# Reading a Nanobody Interface on a DUF6504 Protein

The target is a DUF6504 domain-containing protein from Bacteria candidate phyla.

Target sequence: MDKKEKFVSESITPVTGTFDTGAMARGEPGLPAQFVWRETKYSVTKILDKWKESSPCKSGGKEKYVRKHWYKIETKSGEIMNIYFERKSLPRGQRKIRWWLYSIIEE

Starting nanobody, numbered straight through from 1: QVQLVESGGGSVQAGGSLRLSCAASGSISVVNIMGWYRQAPGKQRELVAAIGLGGTTTYADFVKGRFTISRDNAKNTVYLQMNSLKPEDTAVYYCKALIEIRGSEIEYYEYWGQGTQVTVSS

Modelled complex:
Amino acid sequence: MDKKEKFVSESITPVTGTFDTGAMARGEPGLPAQFVWRETKYSVTKILDKWKESSPCKSGGKEKYVRKHWYKIETKSGEIMNIYFERKSLPRGQRKIRWWLYSIIEE
Amino acid sequence: QVQLVESGGGSVQAGGSLRLSCAASGSISVVNIMGWYRQAPGKQRELVAAIGLGGTTTYADFVKGRFTISRDNAKNTVYLQMNSLKPEDTAVYYCKALIEIRGSEIEYYEYWGQGTQVTVSS
């Protein structure tokens, strides 16, 4: 296996105005086309894969909730990154949103 | 800390027009996507229109060119111009905004307004 996964687990800052507005209006994450990590701006050129990570509901039913929305992306400069969207419910129906860089895949 | 204030609702006869406004105020760094949603009695809340910071718009299919969303970024305000109103448009209209709070550079918060009633009579 020639590929190496470098784990990062750090927050990233989406570039304002580059969110997928239509997806966000429908309640989906709205992957940003650009983001900043460690003072470097990255541009997303391809979504290579996406999936959802769910957790069992504590109520004892079969219901699950989506904890993370994962995206494997390729950047303009050639990096392959696993990033994810996290939404946390707050009191009174507010929701807090954050994007994370989980890992970089090096060849 | 952040507040959305809606205005412009009311009663109108079919074929009439209304203009809704929603202003965001408080400890705001950036107001990102803003949108209008509506809920009629016994129905689920549904998207009407949304507008991104750069002006990209999304409309629900039922709008059919009758409504226009716009925003004034200097005032952190979103508008919904509603023309050719039908009785089926009767609902409570809610403003929603995704807001980056000052000092919270990597986190965004969803806020909802309290809603404004739109009633369209035959």

Every structure and every outcome below is computed, resting on a model's own rating of the interface, and no experiment has confirmed any of it.

## 1. Tyr109 to Asp

What happens when Tyr109, in the binder's CDR3 loop, becomes Asp?

Prediction: the new design is a poorer predicted binder, so the starting design remains the best design so far. Tyr109 packs against Leu90 and Lys96 on the target's strands. With Asp, the model no longer places this residue reliably. A likely reason is that Asp is too small and has no aromatic ring to cover those two residues.

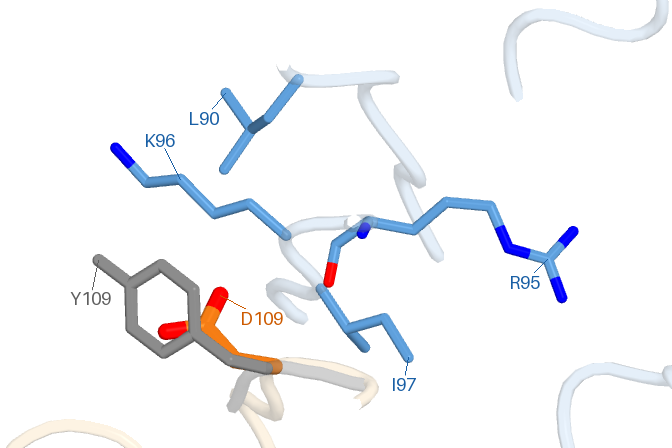
Tyr109 to Asp in the binder, laid onto the earlier design's pose, near target Leu90, Arg95, Lys96 and Ile97; the old side chain is gray, the new one orange and the target blue. Throughout, dashed lines are the polar contacts of just the one model drawn; the text goes by what most predictions agree on, which may be fewer bonds.

## 2. Tyr109 to Glu, with Glu110 to Phe

What if two CDR3 neighbors change together, Tyr109 to Glu and Glu110 to Phe?

Prediction: this is a far poorer predicted binder, and the starting design stays in place. Before the change, Tyr109 packs on target Leu90 and Lys96, while Glu110 pairs backbone to backbone with Arg95 and packs on Ile97. Neither new residue gets a reliable position. Phe gives up a negative charge beside a basic strand, which may contribute, but the two mutations can't be separated.

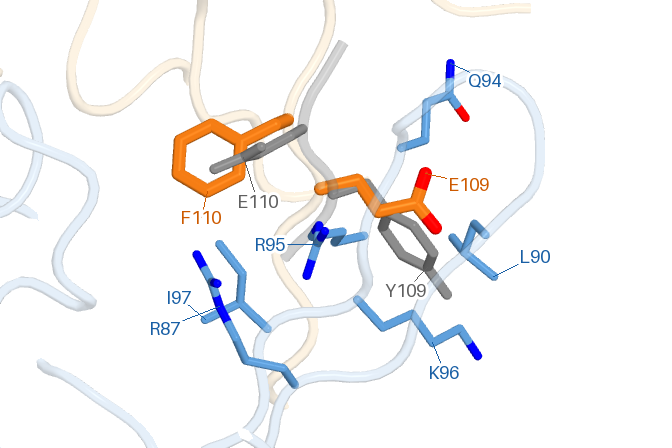
Tyr109 to Glu and Glu110 to Phe, near target Arg87, Leu90, Gln94, Arg95, Lys96 and Ile97.

## 3. Glu105 to Thr

Does CDR3 position 105 work differently with a small, neutral Thr in place of Glu?

Prediction: yes, this design is a better predicted binder, and it becomes the best design so far. Glu105 makes only slight contact with Thr13, in a target loop. Thr105 forms a hydrogen bond to Thr13 through its own backbone. Since the side chain doesn't make that bond, its role is probably indirect, perhaps by letting the loop settle closer.

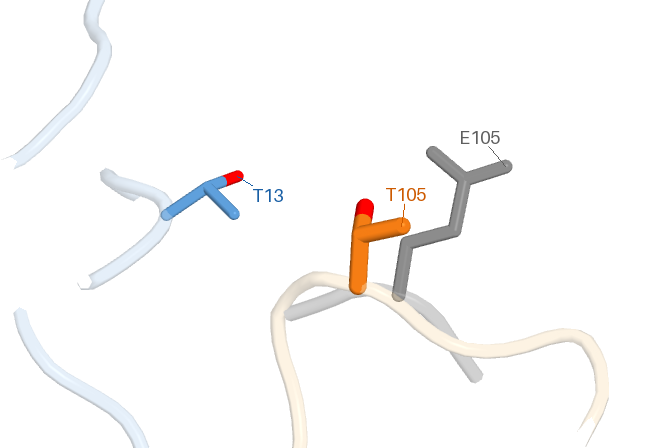
Glu105 to Thr in the binder, beside target Thr13.

## 4. Val30 to Ile, Ile106 to Asp and Tyr109 to Leu

How does the design respond to three mutations at once: Val30 to Ile in CDR1, and Ile106 to Asp and Tyr109 to Leu in CDR3?

Prediction: it becomes a far poorer predicted binder, and the Thr105 design is kept. Val30 had packed on target Thr16, Ile106 on Ser11, and Tyr109 on Leu90 and Lys96. None of the three replacements is placed with confidence. Asp swaps a greasy side chain for a charged one and Leu removes a ring, so either could plausibly hurt; the design doesn't show which does.

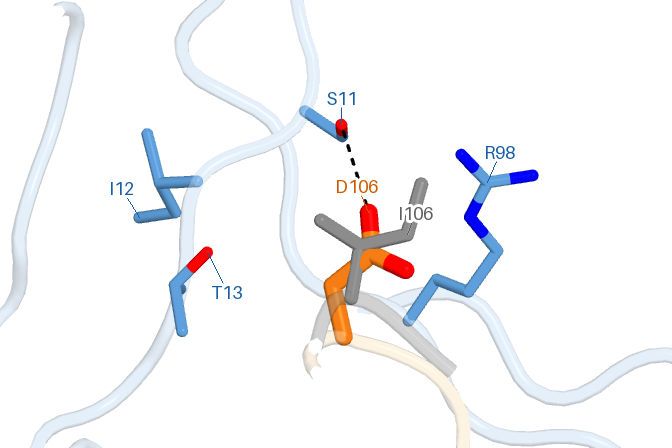
Ile106 to Asp in the binder, near target Ser11, Ile12, Thr13 and Arg98.

## 5. Leu98 to Pro, with Glu107 to Gly

Can CDR3 take Pro at position 98 and Gly at position 107, in place of Leu and Glu?

Prediction: the result is a far poorer predicted binder, and the best design so far does not change. Leu98 packs on Met24 in a target helix. Glu107 packs on Lys96 and Arg98 and forms salt bridges with both. The replacements have no reliable position. Gly has no side chain to carry the negative charge, a probable part of the loss, though Pro arrives alongside it.

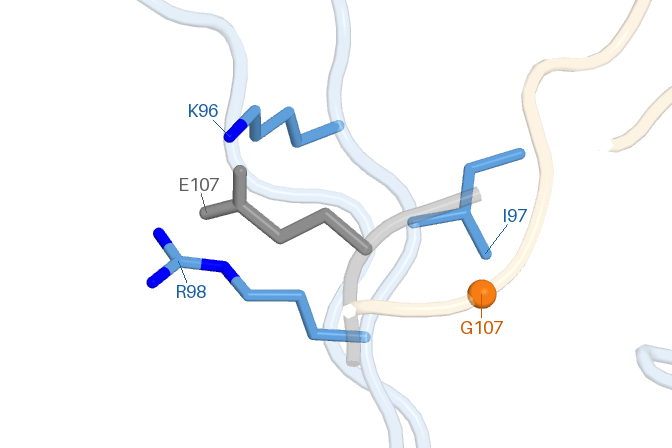
Glu107 to Gly in the binder, near target Lys96, Ile97 and Arg98.

## 6. Glu100 to Leu, with Tyr111 to Asn

What do Glu100 to Leu and Tyr111 to Asn, both in CDR3, do together?

Prediction: almost nothing; the design is about as good a predicted binder as before, and it is not carried forward. Glu100 loses its hydrogen bond to target Thr16, and position 111 goes from packing on Gln94 to a light touch. Hydrogen bonds from Thr105 and Tyr108 to the target's Thr13 and Pro14 disappear too. The contacts alone would suggest a decline, so they don't explain this result.

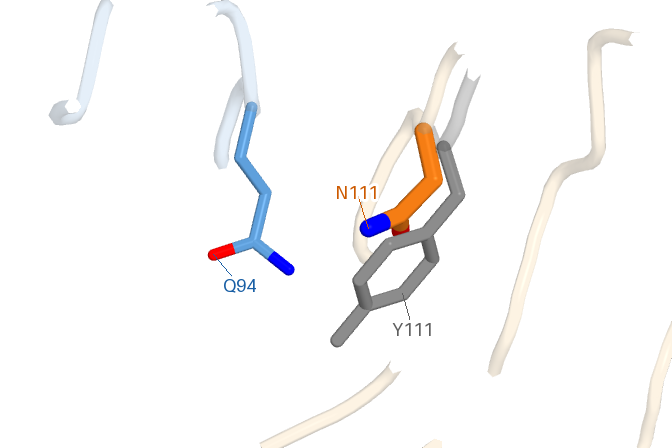
Tyr111 to Asn in the binder, beside target Gln94.

## 7. Tyr108 to Lys, with Glu110 to Asp

Would Lys at 108 and Asp at 110 serve CDR3 as well as Tyr and Glu?

Prediction: no, this is a far poorer predicted binder, and the previous best stands. The Tyr108 side chain hydrogen-bonds to the backbone of target Pro14 and packs on Pro14 and Phe19. Lys108 keeps only the backbone pairing with Ile97. Asp110 keeps its salt bridges with Arg87 and Arg95 but no longer packs on Ile97. The missing aromatic ring at 108 is the likelier cause, though the pair was tested together.

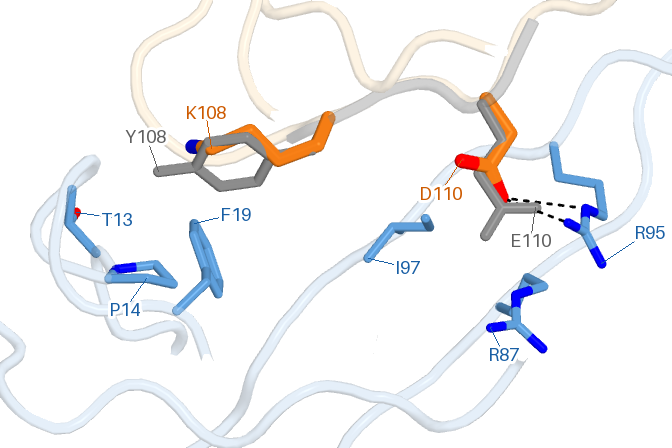
Tyr108 to Lys and Glu110 to Asp, near target Thr13, Pro14, Phe19, Arg87, Arg95 and Ile97.

## 8. Thr58 to Val, with Ile106 to Val

What follows from placing Val at both position 58 in CDR2 and position 106 in CDR3?

Prediction: the pair gives a better predicted binder, which becomes the best design so far. Thr58 packs on Ala25 in a target helix; Val58 packs on Ala25 and also Thr21. Val106 packs on Ser11, just as Ile106 did. A greasier side chain at 58 may suit this helix surface, but the gain belongs to the pair.

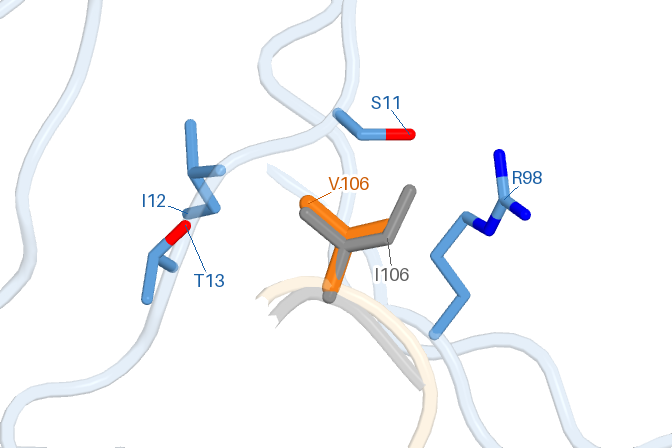
Ile106 to Val in the binder, near target Ser11, Ile12, Thr13 and Arg98.

## 9. Tyr109 to Asp, in the new background

Does Tyr109 to Asp behave the same way now that Thr105, Val58 and Val106 are present?

Prediction: it is a far poorer predicted binder, a larger drop than in the first design, and it is set aside. Asp109 has no steady contact where Tyr109 packed on target Leu90 and Lys96. The whole pose shifts: Val106 picks up Pro14 and Trp99, while Val30 loses Thr16 and Asn32 loses Phe19. Again, the small acid probably cannot replace the ring.

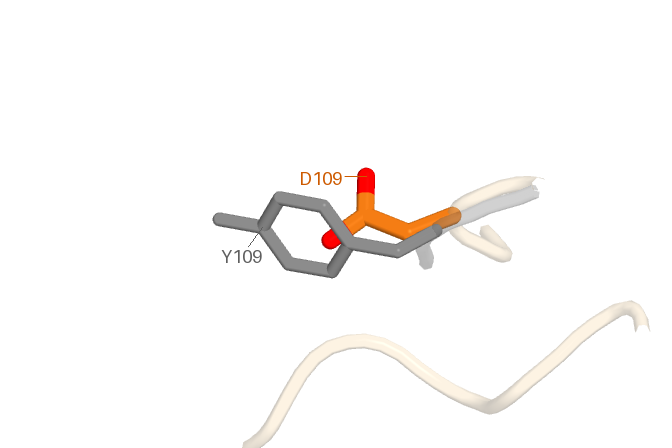
Tyr109 to Asp, with the old binder laid onto the new pose; no target residue is close enough to be drawn.

## 10. Ile51 to Ser

How much depends on Ile51, in CDR2, when it becomes the smaller, polar Ser?

Prediction: very little; the design is an equally good predicted binder, and the best design so far is retained. Ile51 only grazes target Thr21, and Ser51 has no steady contact. Glu110 also loses its salt bridge with Arg87 and its packing on Ile97, without a visible penalty. The likely reading is that side chain 51 adds little here.

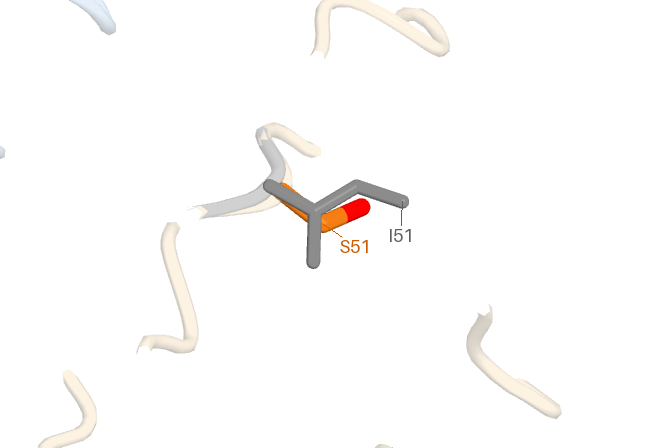
Ile51 to Ser in the binder; no target residue is close enough to be drawn.

## 11. Gly52 to Trp, Tyr109 to Trp and Glu110 to Gly

What if Trp replaces both Gly52 in CDR2 and Tyr109 in CDR3, while Glu110 becomes Gly?

Prediction: this design is a far poorer predicted binder and goes no further. Gly52 had lightly touched target Thr21, Tyr109 had packed on Leu90 and Lys96, and Glu110 had bridged to Arg87 and Arg95. All three new residues lack a reliable position. Bulk at 52 or the charge missing at 110 could be to blame, so this is no clean test of Trp at 109.

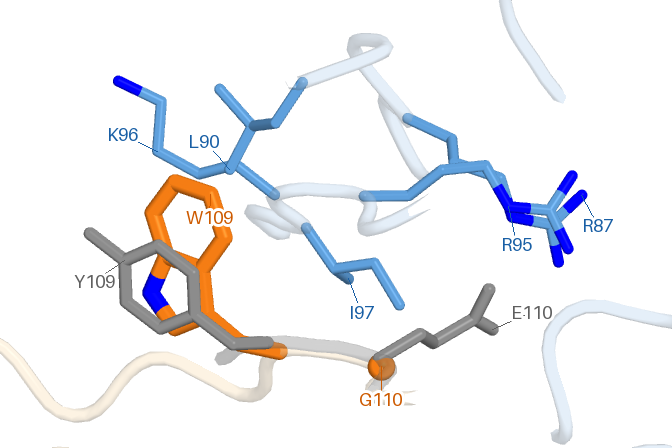
Tyr109 to Trp and Glu110 to Gly, laid onto the earlier design's pose, near target Arg87, Leu90, Arg95, Lys96 and Ile97.

## 12. Ala50 to Asn, Val58 to Phe and Tyr108 to Asn

Can the binder absorb Asn at 50 and Phe at 58 in CDR2, plus Asn at 108 in CDR3?

Prediction: it cannot; this is a far poorer predicted binder, and the best design so far holds. Asn50 packs on target Ala25, but Phe58 loses Thr21. Asn108 keeps the backbone pairing with Ile97 and loses the side-chain contacts with Pro14, Phe19 and Ile97. As with Lys108, the missing ring is a plausible cause, though not an isolated one.

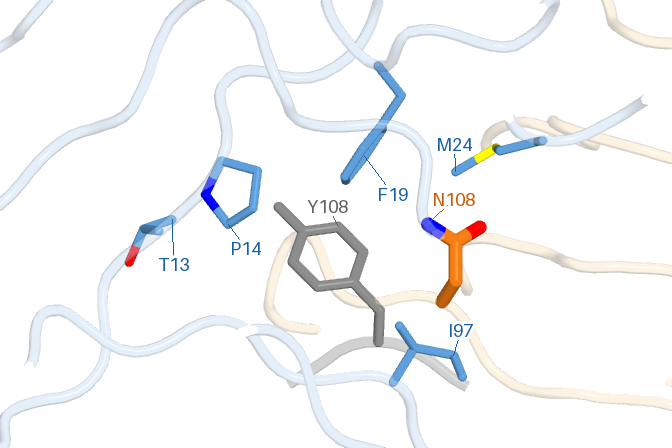
Tyr108 to Asn in the binder, near target Thr13, Pro14, Phe19, Met24 and Ile97.

## 13. Val58 to Ile

Does one more carbon at CDR2 position 58, Val to Ile, matter?

Prediction: hardly; the design is on a par with its parent as a predicted binder, and Val58 stays. Ile58 still packs on target Ala25 but trades Thr21 for Gly22. Glu110 loses its salt bridge with Arg95. Both side chains are greasy and similar in size, which probably explains the tie.

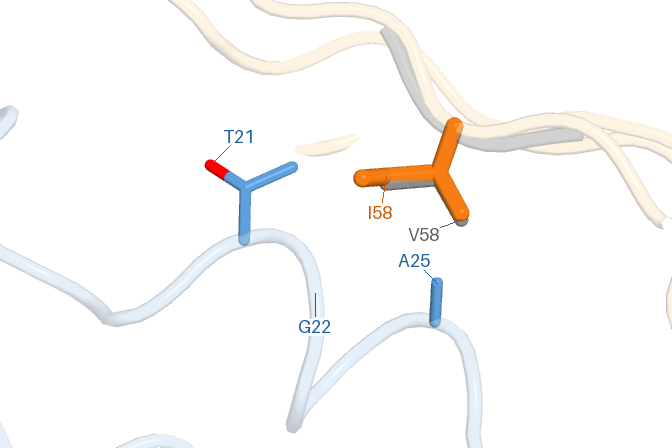
Val58 to Ile in the binder, near target Thr21, Gly22 and Ala25.

## 14. Tyr111 to His

What does His offer in place of Tyr111, near the end of CDR3?

Prediction: no real change; the two designs are comparable predicted binders, and Tyr111 is kept. Tyr111 packs on target Gln94. His111 does the same and adds a hydrogen bond to it. That extra bond seems to be worth little, perhaps because this contact is a minor one.

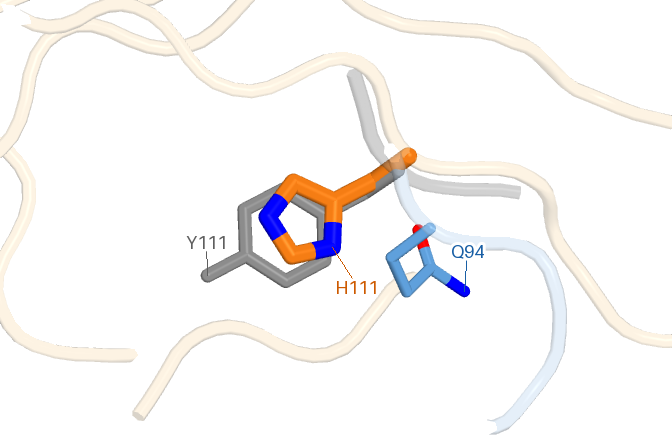
Tyr111 to His in the binder, beside target Gln94.

## 15. Ile33 to Phe, Leu53 to Phe and Glu110 to Gln

What comes of Phe at 33 in CDR1 and at 53 in CDR2, together with Gln at 110 in CDR3?

Prediction: the combination is a better predicted binder and becomes the best design so far. Phe33 packs on target Thr21 and Met24 and adds Ala25; Phe53 still packs on Thr16 and Gly17. Gln110 replaces two salt bridges with a hydrogen bond to Arg87, keeping its backbone pairing with Arg95. Thr105 loses its bond to Thr13. Larger aromatic surface may help, but no single mutation can claim the gain.

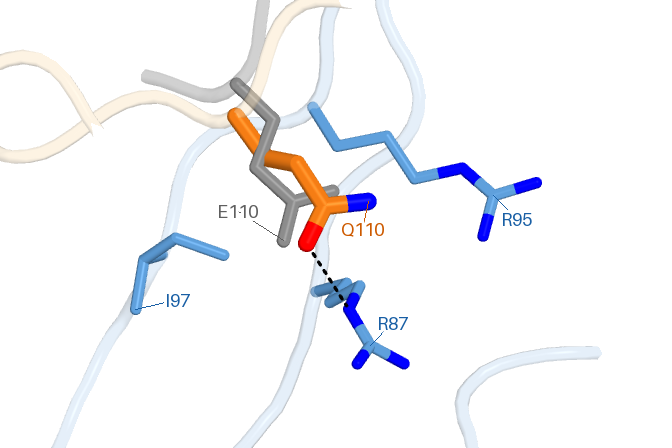
Glu110 to Gln in the binder, near target Arg87, Arg95 and Ile97.

## 16. Phe33 to Gln, Ala50 to Leu and Ile51 to Phe

How does the design fare with Gln at 33 in CDR1, and Leu at 50 and Phe at 51 in CDR2?

Prediction: it is a far poorer predicted binder, and the Phe33 design remains the best. Phe33 packs on target Thr21, Met24 and Ala25, Ala50 packs on Ala25, and Ile51 barely reaches Thr21. The new residues are not placed reliably. Polar Gln is a poor match for Met24 and Ala25, and added bulk at 50 and 51 may crowd the helix; the shares are unknown.

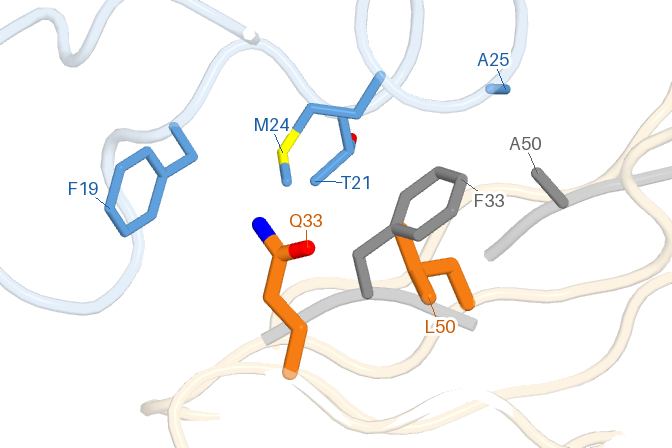
Phe33 to Gln and Ala50 to Leu, near target Phe19, Thr21, Met24 and Ala25.

## The overall best design

The best design overall carries Phe33, Phe53, Val58, Thr105, Val106 and Gln110, and is a far better predicted binder than the starting nanobody.

Final sequence: QVQLVESGGGSVQAGGSLRLSCAASGSISVVNFMGWYRQAPGKQRELVAAIGFGGTTVYADFVKGRFTISRDNAKNTVYLQMNSLKPEDTAVYYCKALIEIRGSTVEYYQYWGQGTQVTVSS

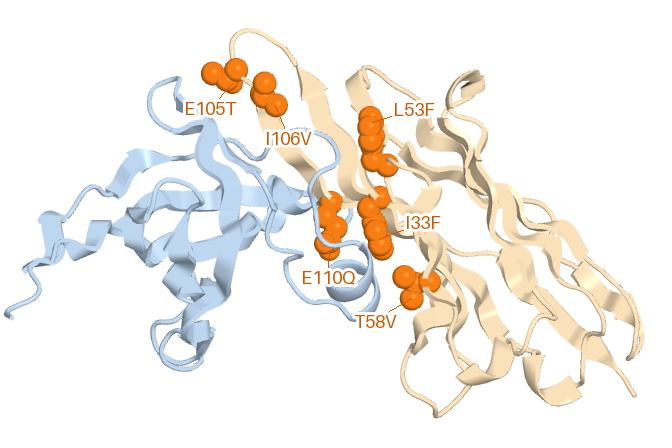
The whole final complex, with the target pale blue, the binder pale orange and the side chains that differ from the start shown as orange spheres.

## What this target wants from a binder

The predictions favor a CDR3 that runs along the target's strand while its side chains cover the neighboring surface. Tyr109, over Leu90 and Lys96, has the clearest support: Asp alone fails there twice, and Glu, Leu and Trp fail in combinations. Tyr108 also looks valuable, since Lys and Asn both lose its contacts with Pro14 and Phe19, though always beside other mutations.

Against the helix residues Thr21, Met24 and Ala25, the predictions favor greasy side chains: Phe at 33, Leu at 98 and a modest Val or Ile at 58. Phe53 suits the loop at Thr16 and Gly17. Most of this evidence comes from combined mutations.

Near the basic residues, Glu107 offers a fitting negative charge to Lys96. At 110, a strict need for charge is doubtful, because Gln sits in the best design. Thr at 105 helps on its own, yet its hydrogen bond is absent from the final interface, so the reason remains open. Positions 51 and 111 tolerate some change.

What to avoid, on these predictions, is Asp at 109 above all. More tentatively, avoid losing the ring at 108, putting charge at 106, placing a polar side chain at 33, or adding bulk at 50 to 52.